The target is a GIY-YIG domain-containing protein from Thermanaerothrix, and the sequence here may be a single domain of it. The site is a largely hydrophobic patch of beta strands, bordered by helices, loops and the C-terminal tail. All structures and outcomes below are computational predictions, and none was measured in an experiment.

Target sequence: MKPNPWPSAQGTYGLILWLPQTSQIRVGRLGEHKFPAGWYAYWGSARGHGGIAARIRHHLGLHPTPHWHLDWLRPHAHPVAVFFDESPGRSECQWVQQALTFPGAQVPVCGFGSQDCGQGCPAHLIYFGSSLNLNALANHLGNPEFMFIDMG

Starting design, a 66-residue minibinder: MLVKSKLEQAYAPDGRREKAIVNESFEELLEQGITEVEAIVIKSDGDLAVKRLRYNPETKLWEEID

Modelled complex:
């Protein structure tokens, strides 16, 4: 089976996640929050060595000492797909602003992934509800580059 | 427990081929004697649906059973 080839370039991305069961999860200093079952997107940037590919590979693993807010959610959720823009593309906050206008999109946890954000985003994690049409979301976002995740 | 995402091929009731996302590959499941699994199925219209899949030994395909 061919691995999913994410770019090694710098850029930004949106990781689509399925949370199969409503869960009460502690997210570092944000504390405990109820995460309803359903579809999520986490928006981030990759500016280090290995670019988008290295950052996505980090998110796909489990980390005994969580570093990012997403590390606390990851053990409960299936990573499904990645949207991405290579630099100079959309910023994390531009992704969030666009995603929040998608019907039914919500911010489940204020401050999630955005504590270092200089643009004032409410959070970098978006909840879409119990169902998600991926083609509709992609069209809404202007048909960005996109790949399904295959960890096998 | 690590939550994984592995792409497999499944079939809708109308015979359409669909991508399915599972925690263990179909080969791994069959080696364990498991012939039904819950998966995320990418429908032809883009809808992401959670479905039960069953292995059909006559066709050797995994098919939605609701």
């Amino acid at each position: 089976m061919k691995p999913n080839p994410w770019p090694s370039a710098q850029g930004t991305y949106g990781l689509i996640l399925w949370l199969p069961q409503t869960s009460q999860i502690r997210v570092g200093r944000l504390g405990e929050h109820k995460f309803p079952a359903g579809w999520y997107a986490y928006w981030g940037s990759a500016r280090g060595h290995g670019g988008i590919a290295a950052r996505i590979r980090h998110h796909l693993g489990l980390h005994p000492t969580p570093h990012w807010h997403l590390d606390w959610l990851r053990p409960h959720a299936h990573p499904v797909a990645v949207f991405f823009d290579e630099s100079p593309g959309r910023s994390e906050c531009q992704w969030v602003q666009q995603a929040l206008t998608f019907p039914g999109a919500q911010v489940p946890v204020c401050g999630f992934g955005s504590q270092d954000c200089g643009q004032g985003c409410p959070a970098h994690l978006i909840y879409f509800g119990s169902s998600l049409n991926l083609n509709a979301l992609a069209n809404h976002l202007g048909n960005p580059e996109f790949m399904f995740i295959d960890m096998g | 427990m690590l939550v994984k995402s592995k792409l497999e091929q499944a079939y809708a009731p109308d015979g359409r081929r669909e991508k399915a996302i599972v925690n263990e590959s179909f080969e791994e499941l069959l080696e364990q004697g498991i012939t039904e699994v819950e998966a995320i199925v990418i429908k032809s219209d883009g809808d992401l649906a959670v479905k039960r899949l069953r292995y059909n030994p006559e066709t050797k395909l995994w098919e939605e059973i609701d």

The binder's N-terminal loop started out along the target's H78, P79 and M151, while its third and fourth strands covered the target's W18, W39, L134 and F148. Each mutant was made from the working design, meaning the best binder so far, and compared with it.

The first mutant combined V3T and G46L. The binder's V3 had rested against the target's A77 and H78, with its backbone hydrogen-bonded to R74, and G46 had made a main-chain hydrogen bond with the target's L134. The pair ranked far worse, and no reliable complex emerged. Either a more polar position 3 or added bulk at 46 could have been responsible.

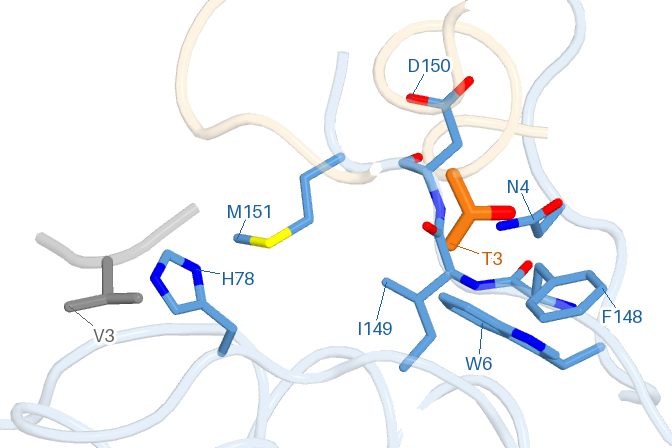
V3T laid onto the earlier design's pose near the target's H78 and M151, with the old side chain gray, the new one orange and target residues blue. Dashes in these pictures mark polar contacts in a single prediction; the discussion ignores those that don't recur across predictions.

M1F changed the binder's first residue, which had no consistent contact with the target. Predicted affinity increased. The phenylalanine found no lasting partner either, so the contacts did not explain the gain. F1 became part of the working design.

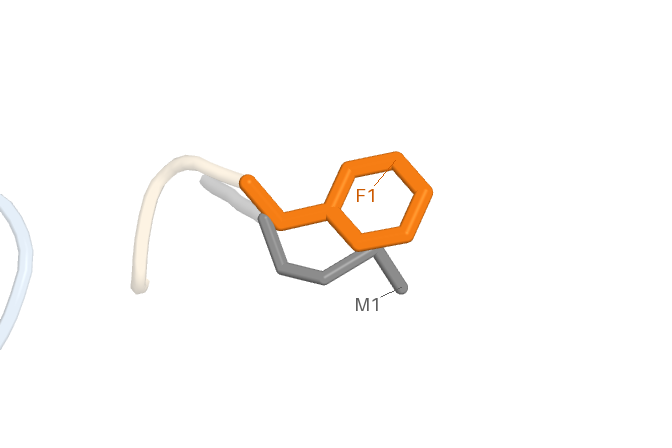
M1F, with no target residue close enough to be drawn.

Next came I40Y with L48A. In the binder's sheet, I40 had leaned on the target's W18 and W39, while L48 had touched W39, L132 and L134 and paired its backbone with L132. The modelled interaction got much weaker, with no dependable pose. Tyrosine may have crowded the tryptophans, or alanine may have left a hollow beside them.

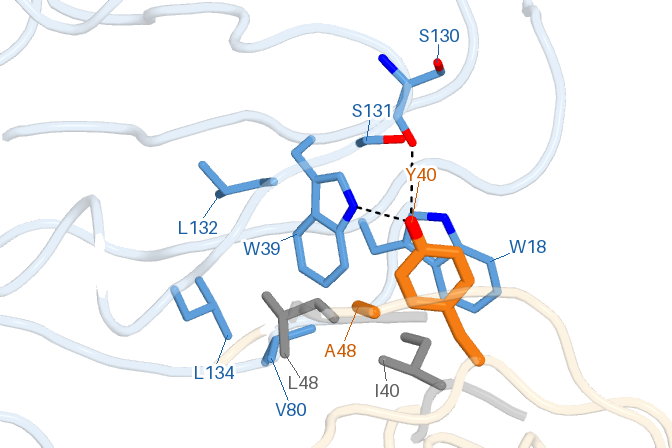
I40Y and L48A with the target's W18, W39, L132 and L134.

K4I was paired with E38D. The binder's K4 had lain against the target's M151 and hydrogen-bonded to H78 through its backbone, whereas E38 had no regular partner. This mutant ranked worse. I4 still touched M151, but the H78 bond disappeared, as did the packing of binder S5 on target P79. A beta-branched residue may have shifted the loop, though E38D could also have contributed.

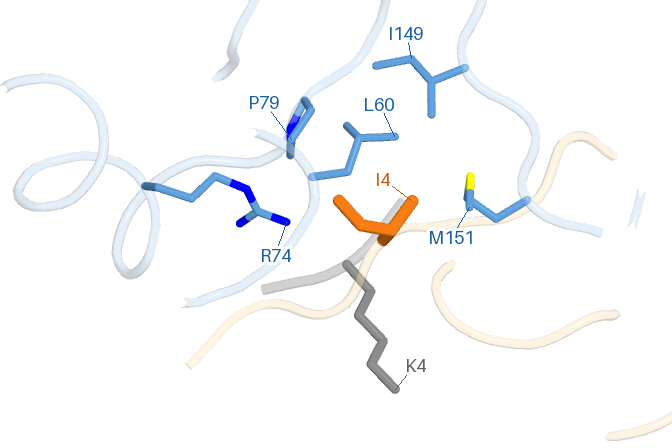
K4I with the target's R74, P79 and M151.

G46E, on its own, replaced the binder glycine that bonded to the main chain of the target's L134. Predicted affinity decreased. The glutamate reached the target's F146 and F148, and binder D47 gained contact with N133, but the L134 bond was lost. So were the bond from binder D45 to target N133 and the packing of binder L48 on target L132. Glycine probably let this strand approach closely enough to pair.

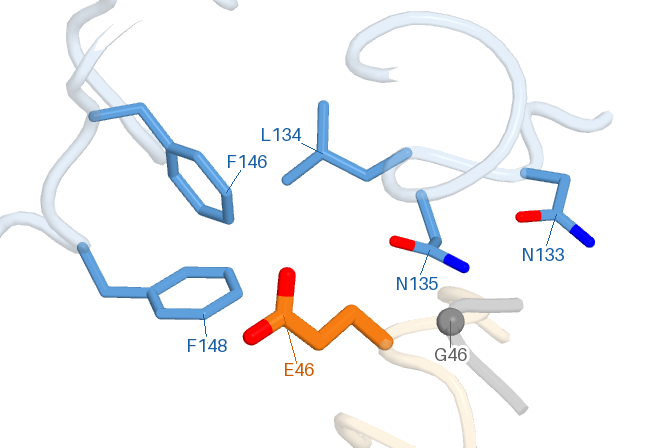
G46E with the target's N133, L134, F146 and F148.

Another mutant carried S5A and I40T. The binder's S5 had nestled against the target's P79, hydrogen-bonded to its backbone and made a main-chain bond with M151; I40 had covered W18 and W39. The combination was predicted to be very harmful, and the binder had no convincing placement. Alanine lacks serine's hydroxyl, and threonine offers the tryptophans less hydrophobic surface, so either loss could have mattered.

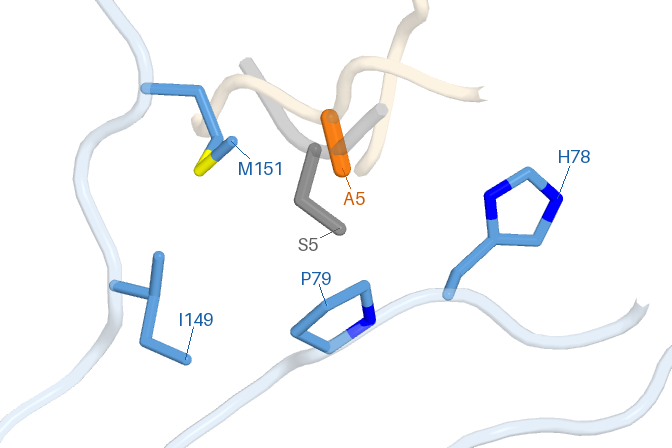
S5A with the target's H78, P79 and M151.

S5A was also tried with N23T, altering the serine at the target's P79 and a binder loop residue that touched H78. This ranked far worse too, without a trustworthy pose. The shared mutation cast suspicion on the missing hydroxyl, although neither mutant tested it alone.

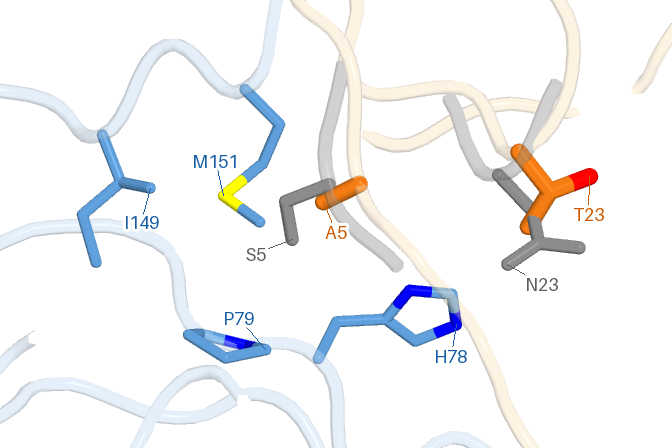
S5A and N23T with the target's H78, P79 and M151.

S5M changed only that serine, between the target's P79 and M151. The modelled interaction became much weaker, and no clear binding mode remained. Methionine is longer and cannot replace the hydroxyl's hydrogen bond, which suggested that the spot needed a small polar side chain.

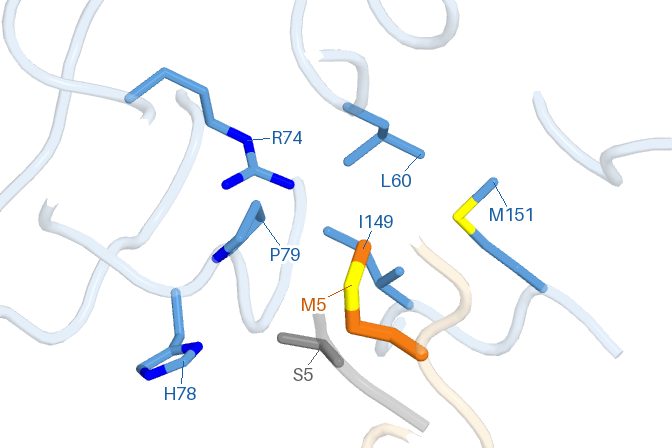
S5M with the target's R74, H78, P79 and M151.

K6Y and I42V went in together. The binder's K6 had touched the target's terminal G152, and I42 had sat against F148. Predicted affinity fell sharply, and the complex could not be modelled reliably. The new ring may have fitted poorly by the target's tail, or the shorter valine may have given up packing on F148.

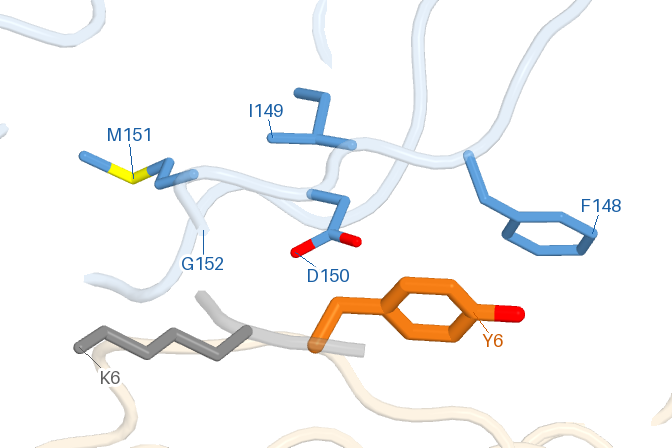
K6Y laid onto the earlier design's pose, with the target's F148, D150, M151 and G152.

K6Q with L48I changed the binder's contact with the target's G152 and its leucine among W39, L132 and L134. The mutant ranked far worse and had no settled pose. Isoleucine is as hydrophobic as leucine but branches nearer the backbone, so shape may have mattered, as may the loss of the lysine's charge.

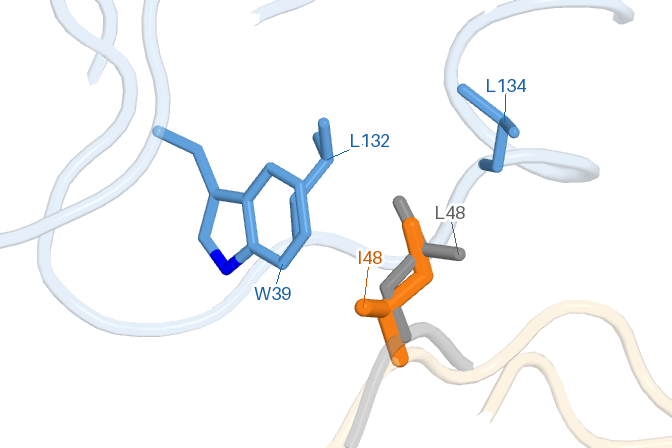
L48I with the target's W39, L132 and L134.

G46H and D47V altered neighbours in the binder's fourth strand, where G46 had paired with the target's L134 and D47 had only grazed L132 and N133. They were predicted to be strongly harmful, leaving the binder's position uncertain. This fitted the idea that a side chain at 46 obstructs pairing, though D47V's share was unknown.

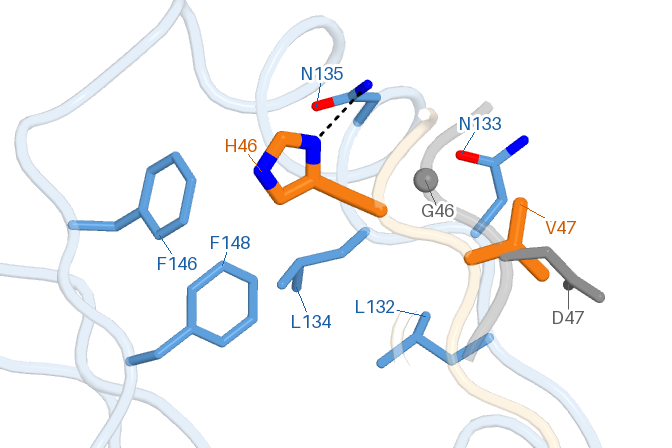
G46H and D47V with the target's L132, N133, L134 and F146.

K19L was combined with L48F. The binder's K19 had just brushed the target's F148, while L48 had filled the space by W39, L132 and L134. The modelled interaction weakened greatly, and no credible pose was found. Phenylalanine may have been too large for that space, but K19L could not be ruled out.

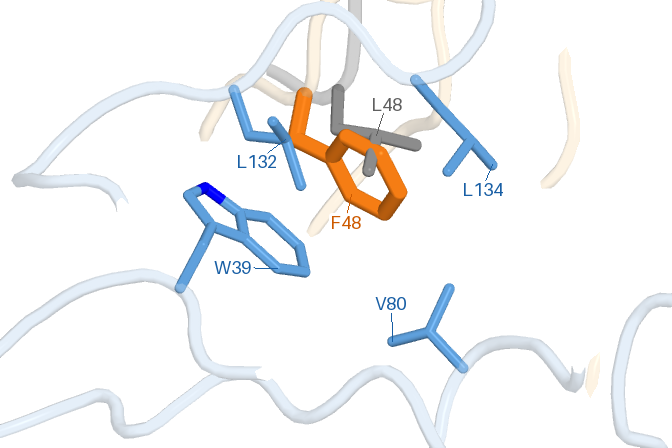
L48F with the target's W39, V80, L132 and L134.

F1M with S5Y restored the binder's original first residue, in place of a phenylalanine with no stable contact, and replaced the serine bonded to the target's P79 and M151. It ranked far worse, with no reliable placement. Since the starting design had also carried M1, S5Y was the likelier cause. A hydroxyl at the end of a large ring presumably could not stand in for serine's.

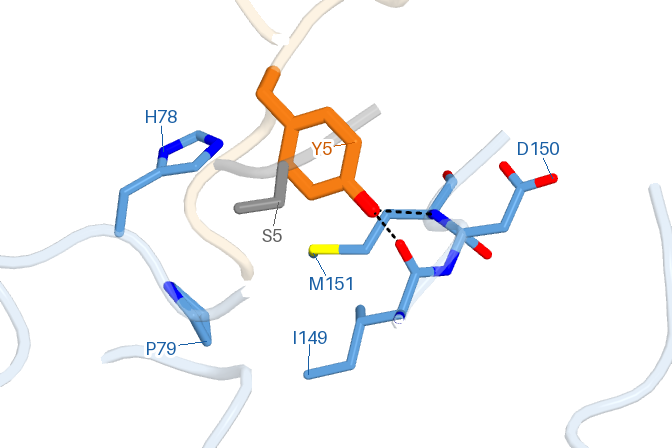
S5Y with the target's H78, P79, D150 and M151.

I40L swapped the binder isoleucine on the target's W18 and W39 for its isomer. Predicted affinity went down. Leucine touched the same tryptophans, so the contacts offered no clear explanation. Isoleucine's shape, or its greater preference for beta strands, may have suited the position better.

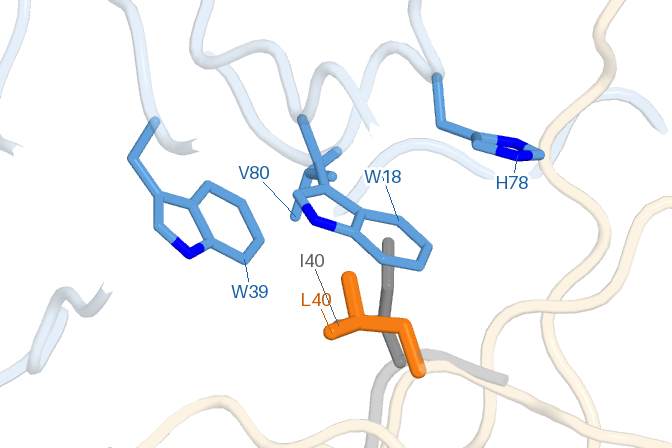
I40L with the target's W18, W39, H78 and V80.

L2M and V3M were introduced together in the binder's N-terminal loop. In the working design, L2 had touched the target's L62, and V3 had contacted H78 and bonded to R74 through its backbone. The modelled interaction got stronger. M2 spread over the target's G61, L62 and R74. M3 kept the R74 bond, added a main-chain bond with P75 and lay along P75, H76, A77 and H78. Long, flexible side chains probably followed this surface better, though their separate contributions were unknown. Both joined the working design.

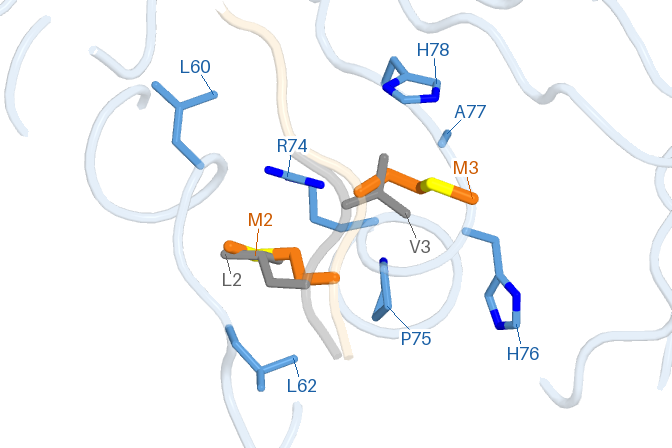
L2M and V3M with the target's L62, R74, P75, H76 and H78.

K4L came with I40P. The binder's K4 had bonded to the target's H78 and touched M151, and I40 had rested on W18 and W39. This mutant ranked far worse, yet both new residues kept those contacts, leaving the drop unexplained by them. Proline lacks a backbone NH and usually disrupts strands, making it a plausible but unproven cause.

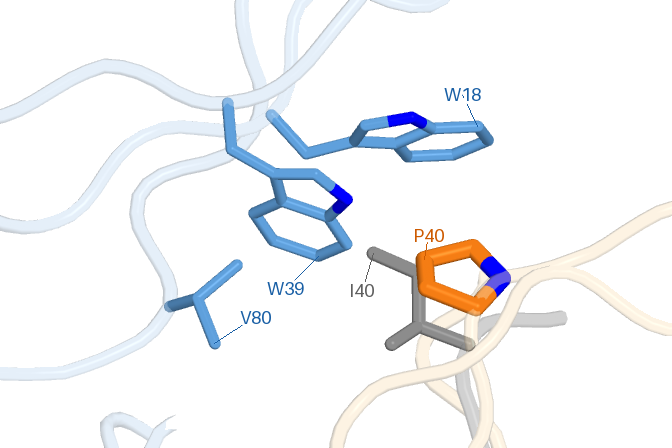
I40P with the target's W18, W39 and V80.

M3I and L48D changed the binder's methionine along the target's P75 to H78 and its leucine by W39, L132 and L134. Predicted affinity decreased steeply. I3 reached the target's P20 but lost P75, and binder K19 gained contact with target F148. D48 kept its backbone bond with the target's L132 but stopped packing there, while binder D45 and G46 lost their bonds to the target's N133, L134 and N135. A charge in this hydrophobic spot may have unsettled the strand, with the loss at P75 possibly adding to the cost.

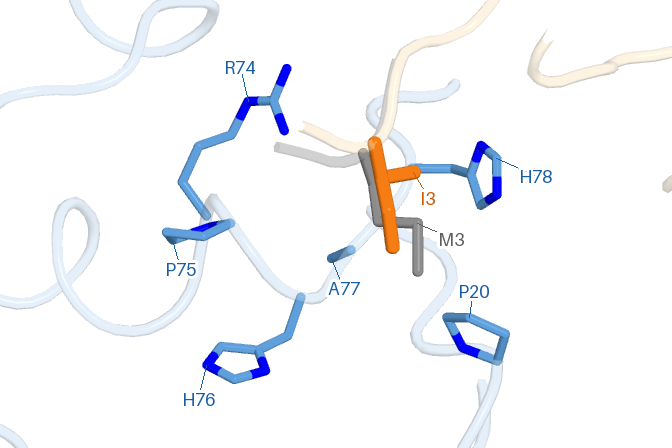
M3I with the target's P20, R74, P75, H76 and H78.

M3L with S5Q altered the same methionine and the binder serine bonded to the target's P79 and M151. The pair was predicted to be very harmful and yielded no dependable complex. Glutamine is polar but probably too long to mimic serine, in keeping with the other position 5 mutants. The effect of M3L could not be separated out.

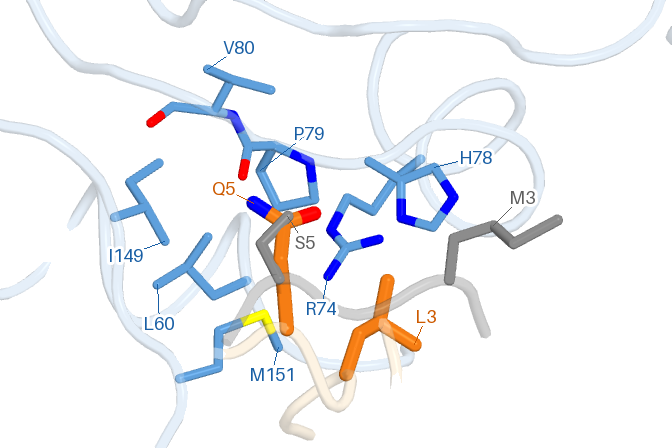
M3L and S5Q laid onto the earlier design's pose, with the target's R74, H78, P79 and M151.

K4Q was paired with I21V. The binder's K4 had bonded to the target's H78 and touched M151, while I21 had packed against V80. The mutant ranked better and became the working design. Q4 kept the H78 bond but left M151, and V21 only skimmed V80. Meanwhile, binder M2 gained contact with the target's L60 and P75. The loop may have settled more snugly, though neither mutation could be credited alone.

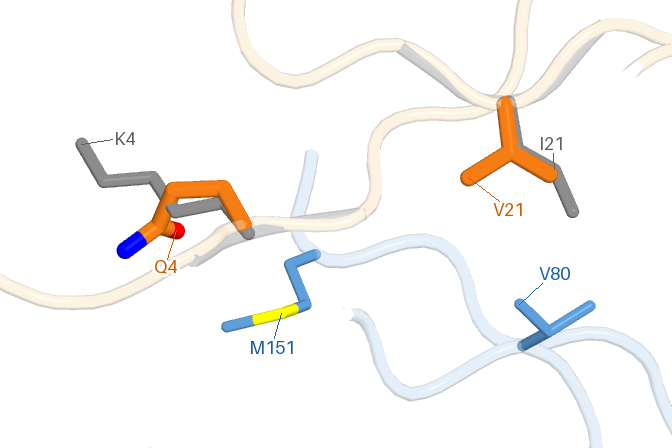
K4Q and I21V with the target's V80 and M151.

That design, carrying M1F, L2M, V3M, K4Q and I21V, was the best overall. It ranked far better than the start, and its interface was predicted with confidence.

Final design: FMMQSKLEQAYAPDGRREKAVVNESFEELLEQGITEVEAIVIKSDGDLAVKRLRYNPETKLWEEID

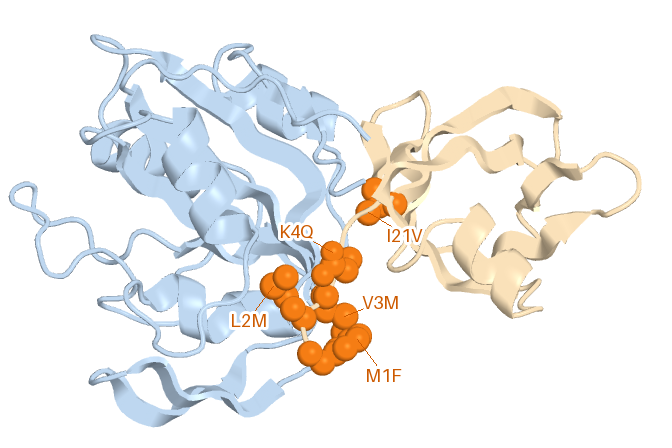
The whole final complex, with the target pale blue, the binder pale orange and side chains that differ from the start as orange spheres.

For this target, the predictions favored a binder anchored by hydrogen bonds on both sides of a hydrophobic patch. On one side, they favored long, flexible residues at binder positions 2 and 3, with the methionine pair covering the target's L60 to L62 and R74 to H78. Position 4 did well as glutamine, alongside V21, with its backbone bond to the target's H78 intact. Position 5 called for a small hydrogen-bonding serine at the target's P79, and every mutant replacing it ranked far worse. Phenylalanine was favored at position 1 for no evident reason.

Across the patch, the models favored isoleucine at binder position 40 on the target's W18 and W39, leucine at 48 among W39, L132 and L134, and glycine at 46 for backbone pairing with L134. The binder's K6, I42 and V50 also stayed in the interface. Evidence for 6, 42 and 48 came only from double mutants, and 50 was never varied. The changes the predictions argued against were bulk or a missing hydroxyl at 5, a side chain at 46, and altered size, polarity or even branching at 40 and probably 48.